# Editing a nanobody against a bacterial NUDIX hydrolase

Target, a bacterial NUDIX hydrolase: MKTRRHTSSGGVIYKAKEDGIQVVLISHYNQRGKLIWCLPKGSVEKGESLQETAIREVREETGVFGRVLEKIGQIQYWFYSKEEETKIFKTVHFYLLEYLRGDEKDHDSEVDEARWVALQEAMGMLTHSSERTIMEKATRYLTAVYGQKIPVPSVKVENILPNDTDNSSTI

Starting nanobody, numbered sequentially along the chain: QVQLAESGGGLVQPGGSLRLSCSASGGISISNPMGWYRQAPGKQRELVASIASLSSIITNYADSVKGRFTISRDNVEKRVYLEMNNLKPEDTAVYYCNALSVSDNYWGQGTQVTVSS

Co-folded model of the target and the binder:
């Protein structure tokens, strides 16, 4: 069986506003045609650092610009490419980014929607459990930084996340 | 490899003042939150004050120290200060410098503050 490795980088980009902290999630349809909510991320390009990749992919996929604060962590998983007939070992590095500017309506065409969501709702929207772990770390950090200054807004999350065992989030 | 070093603790009378200082070395950047926790005998470690220098300066204070304590940060020297005024016997504790990253908390060795007649 053919195998290869693939490295991606992306991030949790946040903004702090009077009514709480929001992060951007993106949606796309997976290989089975199901709607997936995930963190923005993509392939590392030649000559690009992991941090530069995170900034670029967040900008491309969400339309918003951020600066890297620090690395959150990484996730690793196997996925099968039918086109390549190859089992791929993916590593995705995630950074925490502070929002600087931009508009989520300016996401690229491969993304179905880029949406600012309340920090406390984002974990329930994410399809993949390992990305929820990344979000949990970001949430603990942001809660510690912003402390008692963060109100607890409520945002309805549609149940659009069917059972999906596909861990592909950067193809 | 992250190392935090505290100074400025000691014995002071009620109503007195102290200034704690913490220096950071290793992998801590100026954007990482830093602050002070304290632990009195038989009690849990509690937040006293924290500061983060993001797009704005964000400070947090325990209610018991608001108006009496001030946290500040020198980004050039990578130091965090706690100015403690109008000290009370209940402020007696070991004070720990803290730095926060997404993956971990880093702690200094602690410095004793004793407020006693």

All structures and outcomes here are computed predictions, and none has been checked by experiment.

## Candidate 1: I58R

Problem: The binder's I58, in the CDR2 loop, rests against target V145 and Y146. Does I58R sacrifice binding strength?

Solution: Yes, predicted strength falls sharply. The model finds no reliable placement for this candidate. Arginine probably suits this hydrophobic patch poorly, bringing a long, charged side chain where a compact, nonpolar one fits. The starting design remains the running best.

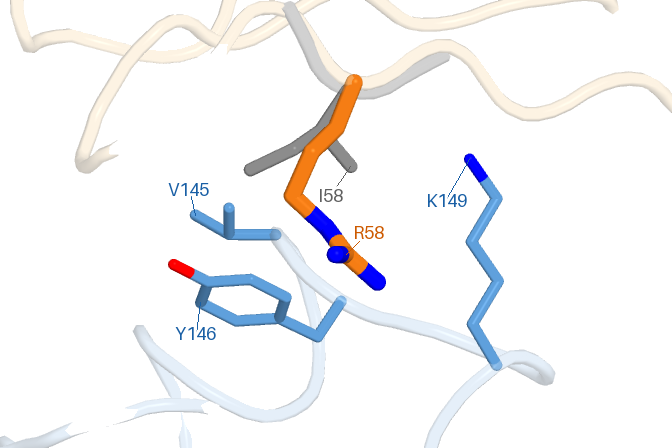
I58R laid onto the earlier pose near target V145, Y146 and K149, with the old side chain gray, the new one orange and target residues blue. Throughout, dashed lines are the polar contacts of just the one model drawn; the text counts only contacts that most of the models share.

## Candidate 2: S31G+S55N

Problem: The binder's S31, in CDR1, grazes target L69 and Y141, while S55, in CDR2, hydrogen-bonds to target E98 through both backbone and side chain. Should you prioritize S31G+S55N when choosing binders to make?

Solution: No, deprioritize it; predicted binding falls, and the pose is uncertain. Glycine may loosen CDR1, or asparagine may spoil the fit against E98, but the two effects cannot be separated. Neither edit is kept.

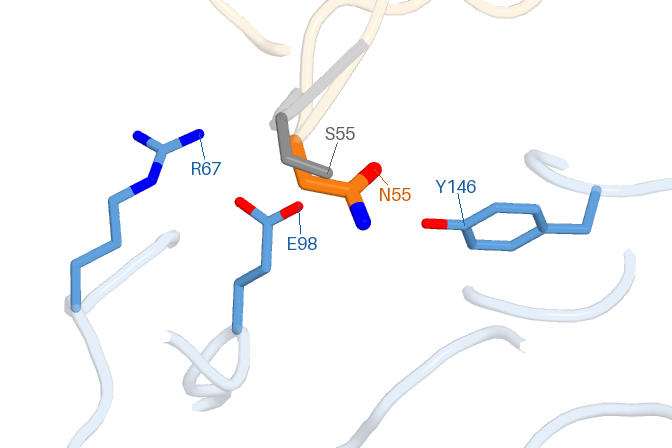
S55N laid onto the earlier pose, with target R67, E98 and Y146.

## Candidate 3: L54Y

Problem: In CDR2, the binder's L54 lies against target L69 and Y146. Does the L54Y candidate gain or lose affinity?

Solution: It gains predicted affinity and becomes the running best. In a shifted pose, Y54 still meets target L69, trades Y146 for V145, and hydrogen-bonds to Y141. Tyrosine may help because its ring covers nonpolar surface while its hydroxyl reaches a polar partner.

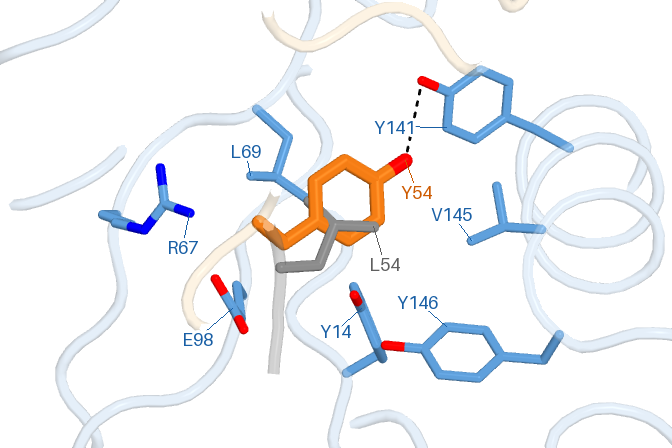
L54Y among target residues including L69, Y141, V145 and Y146.

## Candidate 4: A52F

Problem: The binder's A52, in CDR2, only brushes target V145. True or false: A52F would boost affinity.

Solution: False; predicted affinity goes down, so A52 stays. F52 does press against V145, but the pose moves. Binder S31, N32 and I58 gain contacts, while Y54 loses its hold on target Y141 and V145, and S55 loses its backbone bond to target E98. The bulky ring seems to win its contact at its neighbors' expense.

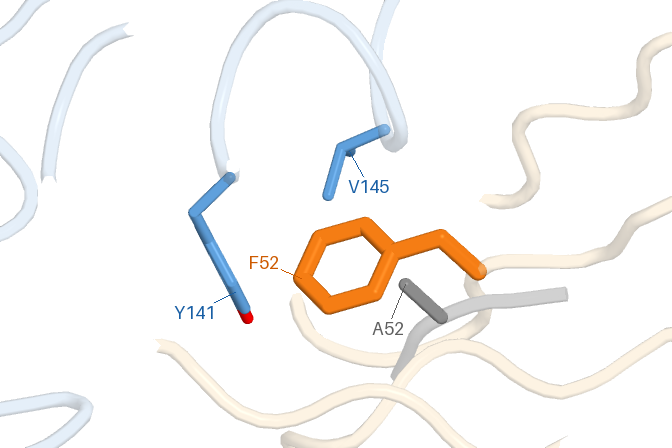
A52F beside target Y141 and V145.

## Candidate 5: S101N

Problem: In CDR3, the binder's S101 makes only glancing contact with target E70 and Y141. Is the S101N candidate a stronger binder than the running best?

Solution: No, it is predicted to be equivalent. N101 is just as peripheral, although the pose shifts and binder N32 gains a hydrogen bond to target E70. This side chain probably engages too little of the target for the swap to matter. The edit is not kept.

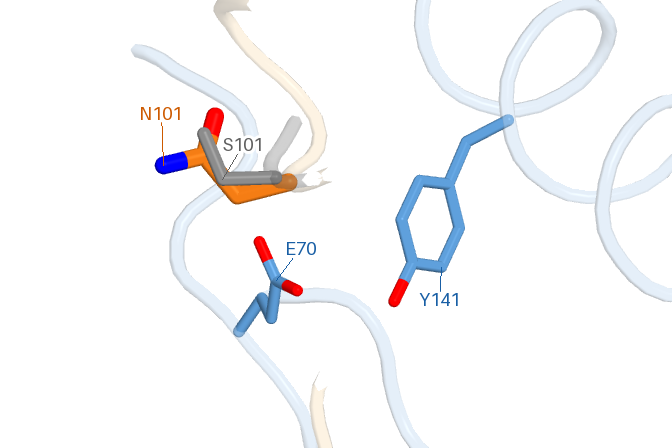
S101N near target E70 and Y141, with the old binder laid onto the new pose.

## Candidate 6: S31T

Problem: In the running best, binder S31 hydrogen-bonds to the backbone of target L69. Is the S31T candidate better, worse or the same for binding?

Solution: Better, by prediction. T31 keeps that bond, and binder P33 loses contact with target V145, so the contacts do not explain the gain. Threonine retains the hydroxyl and adds a methyl branch, which might steady the loop. The running best now carries S31T+L54Y.

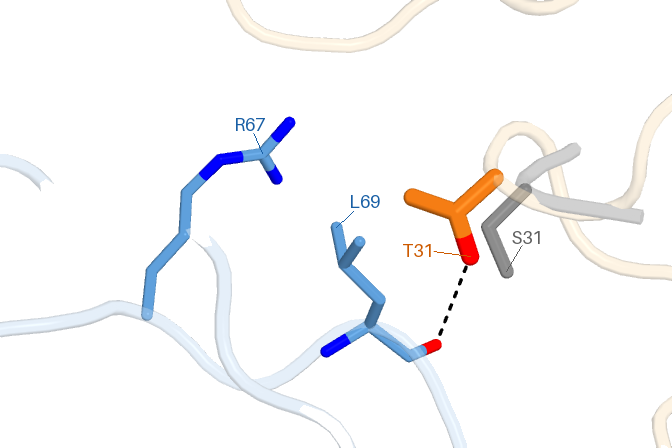
S31T beside target R67 and L69.

## Candidate 7: Y54T

Problem: The binder's Y54 sits against target L69 and V145 and hydrogen-bonds to Y141. Does Y54T sacrifice binding strength?

Solution: Yes, a great deal of predicted strength is lost. T54 gives up those contacts for a backbone hydrogen bond to target R67, and the pose shifts, bringing binder P33 and A52 against V145. Threonine is probably too short to cover the surface that leucine and tyrosine reach. The edit is dropped.

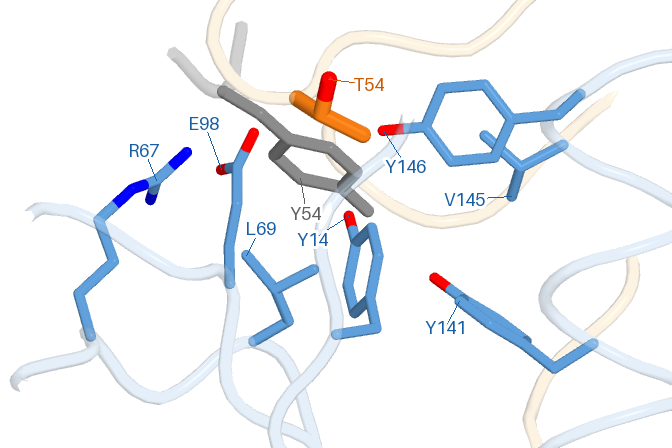
Y54T among target residues including R67, L69, Y141 and V145.

## Candidate 8: S101T

Problem: The binder's S101 still just skims target E70 and Y141. Should you prioritize S101T?

Solution: There is no particular reason to; predicted binding is about the same. T101 touches those residues just as lightly. Elsewhere, binder P33 regains target V145, while Y54 loses its hydrogen bond to target Y141, changes that may offset each other. The running best is unchanged.

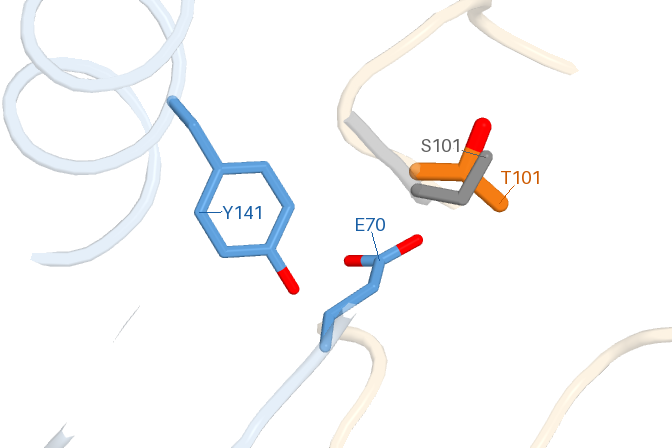
S101T beside target E70 and Y141.

## Candidate 9: S53D

Problem: The binder's S53, in CDR2, has only faint contact with target R67. Does the S53D candidate gain or lose affinity?

Solution: It loses predicted affinity, so S53 stays. The pose shifts, and D53 remains at the fringe of R67 without forming a salt bridge. The contacts offer no clear cause for the loss, but they show that a nearby opposite charge does not guarantee a pairing.

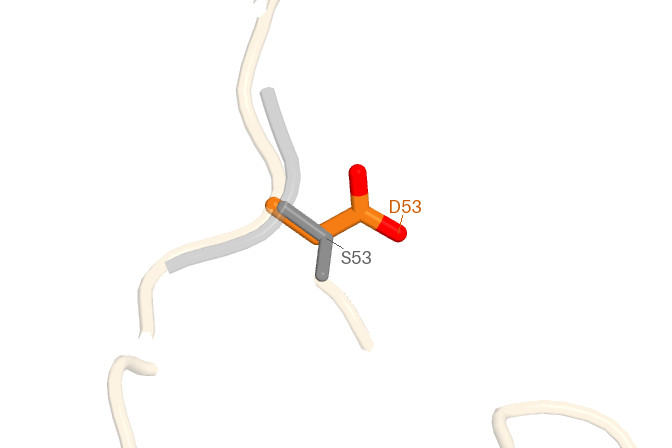
S53D with the old binder laid onto the new pose and no target residue close enough to draw.

## Candidate 10: T31Y+P33D

Problem: In the binder's CDR1, T31 hydrogen-bonds to the backbone of target L69, and P33 leans on target Y141. True or false: T31Y+P33D would boost affinity.

Solution: False; predicted affinity drops steeply, and no dependable pose emerges. Tyrosine may be too large for position 31, while aspartate replaces a rigid, nonpolar ring with a charge beside an aromatic surface. Either or both could be responsible, and neither is kept.

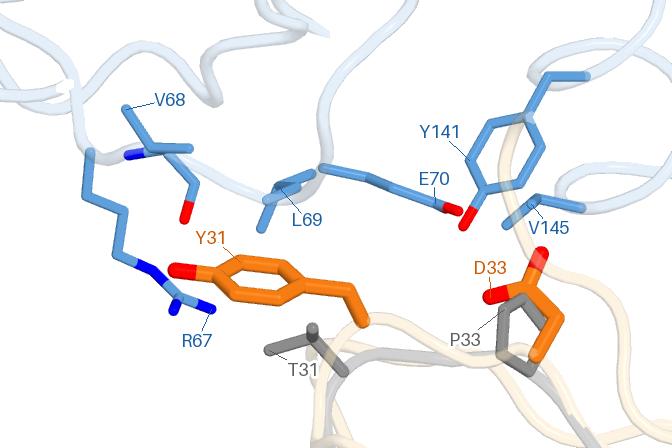
T31Y+P33D laid onto the earlier pose, near target L69, E70, Y141 and V145.

## Candidate 11: S55R

Problem: The binder's S55 holds target E98 through backbone and side-chain hydrogen bonds. Is the S55R candidate a stronger binder than the running best?

Solution: No, it is predicted to be far weaker. R55 forms a salt bridge with E98, and binder P33 and Y54 find new contacts in a shifted pose. However, binder T31, Y54 and N60 lose their hydrogen bonds to target L69, Y141 and V145, respectively. Making room for the long arginine probably displaces the rest of the interface. S55 stays.

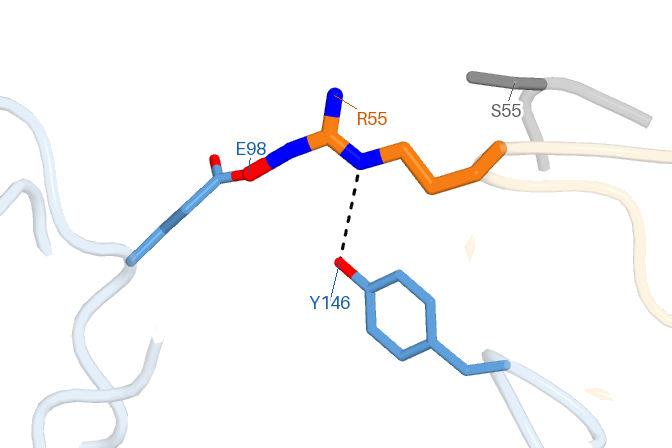
S55R near target E98 and Y146, with the old binder laid onto the new pose.

## Candidate 12: Y54L+S101T

Problem: The binder's Y54 contacts target L69, V145 and Y141, while S101 grazes target E70 and Y141. Is Y54L+S101T better, worse or the same for binding?

Solution: Better, in the prediction, and it becomes the running best. L54 settles against target L69 and Y146, while T101 stays peripheral. As the pose shifts, binder N32 gains a hydrogen bond to target Y141, P33 regains target V145, and T31 loses its bond to target L69.

S101T alone made little difference, which points to leucine or to the combination. Since tyrosine beat leucine earlier, the preference at position 54 seems to depend on the other loops.

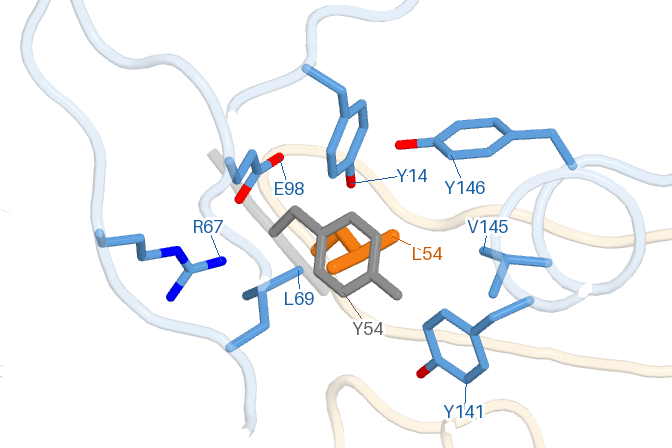
Y54L among target residues including L69, Y141, V145 and Y146.

## Candidate 13: T101G

Problem: The binder's T101 hardly reaches target E70 and Y141. Does T101G sacrifice binding strength?

Solution: Yes, the predicted loss is large, and the binder can no longer be placed reliably. Serine, asparagine and threonine all work here with little target contact, so the likely issue is loop shape. Glycine may make CDR3 too flexible to position its neighbors, L100 and V102. T101 stays.

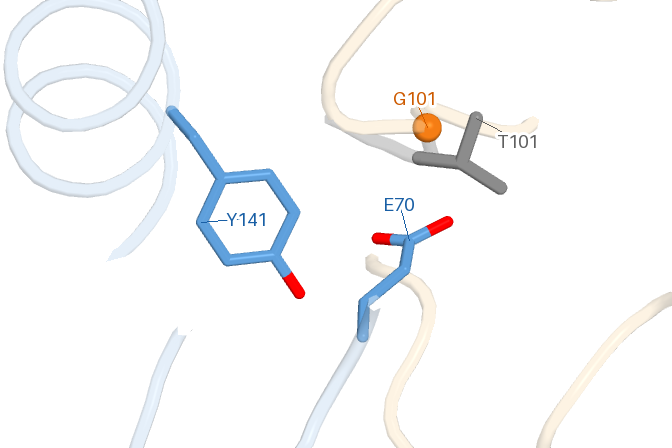
T101G beside target E70 and Y141.

## Candidate 14: A52T+L100E

Problem: The binder's A52 lightly touches target V145, and L100, in CDR3, rests on target Y141. Should you prioritize A52T+L100E?

Solution: No, deprioritize it; predicted binding falls. T52 packs against V145, while E100 leaves Y141 for target A144 and a salt bridge with target R140. The shifted pose gives binder T31, P33 and I58 new contacts, but N32 loses its bond to target Y141 and L54 leaves target Y146. Extra bulk at 52, lost hydrophobic contact at 100, or both may outweigh the gains. Neither edit is kept.

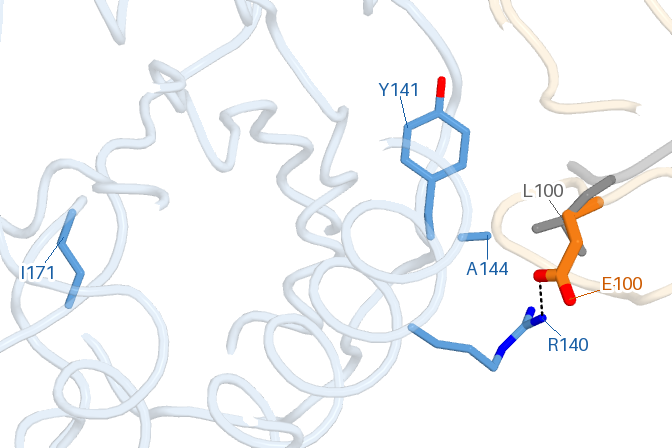
L100E near target R140, Y141 and A144.

## Candidate 15: T31V

Problem: The binder's T31 now nestles against target L69. Does the T31V candidate gain or lose affinity?

Solution: It loses predicted affinity by a wide margin, so T31 stays. V31 still meets L69 and adds a backbone hydrogen bond to target Y141, while binder I58 gains target V145. Yet binder N32 and L100 both lose their contacts with Y141. Valine has nearly threonine's shape, so the missing hydroxyl probably matters, perhaps for organizing the loop.

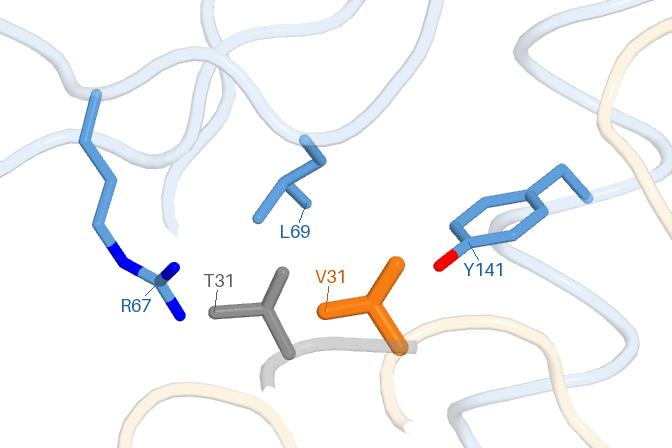
T31V beside target R67, L69 and Y141.

## The final design

The overall best is candidate 12: QVQLAESGGGLVQPGGSLRLSCSASGGISITNPMGWYRQAPGKQRELVASIASLSSIITNYADSVKGRFTISRDNVEKRVYLEMNNLKPEDTAVYYCNALTVSDNYWGQGTQVTVSS

With position 54 back to leucine, it differs from the start only by S31T+S101T. It is predicted to bind far better than the starting design, and its interface is modelled with confidence.

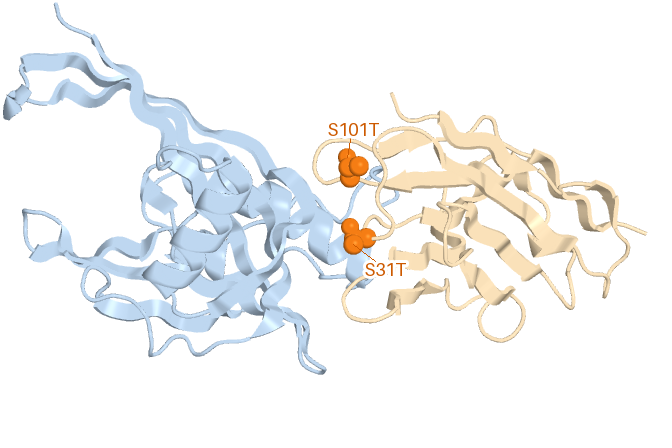
The final complex, with the target pale blue, the binder pale orange and the side chains changed by S31T+S101T as orange spheres.

## What this target wants from a binder

The predictions favor nonpolar side chains against the target's helix and neighboring strand. Binder P33, L100 and V102 gather around target Y141, with P33 also reaching V145, and V102 reaching E70, I72 and K137. Binder L54 and I58 cover target Y146, and L54 also meets L69. Position 54 favors a sizable side chain, leucine or tyrosine depending on context.

Around that patch, they favor compact, neutral polar residues. Binder S55 hydrogen-bonds to target E98, N32 to target E70 and Y141, and the framework's N60 to the backbone of target V145. Threonine is the best residue tried at binder position 31, while 101 accepts serine, asparagine or threonine.

On the binder, the predictions argue against bulk at 52, aspartate at 53, threonine at 54, arginine at 55 or 58, valine at 31 and glycine at 101. Acidic residues at 33 and 100 also look risky, though each appears only alongside another edit. Every candidate that adds a charge is predicted to bind less well, even when it forms a salt bridge.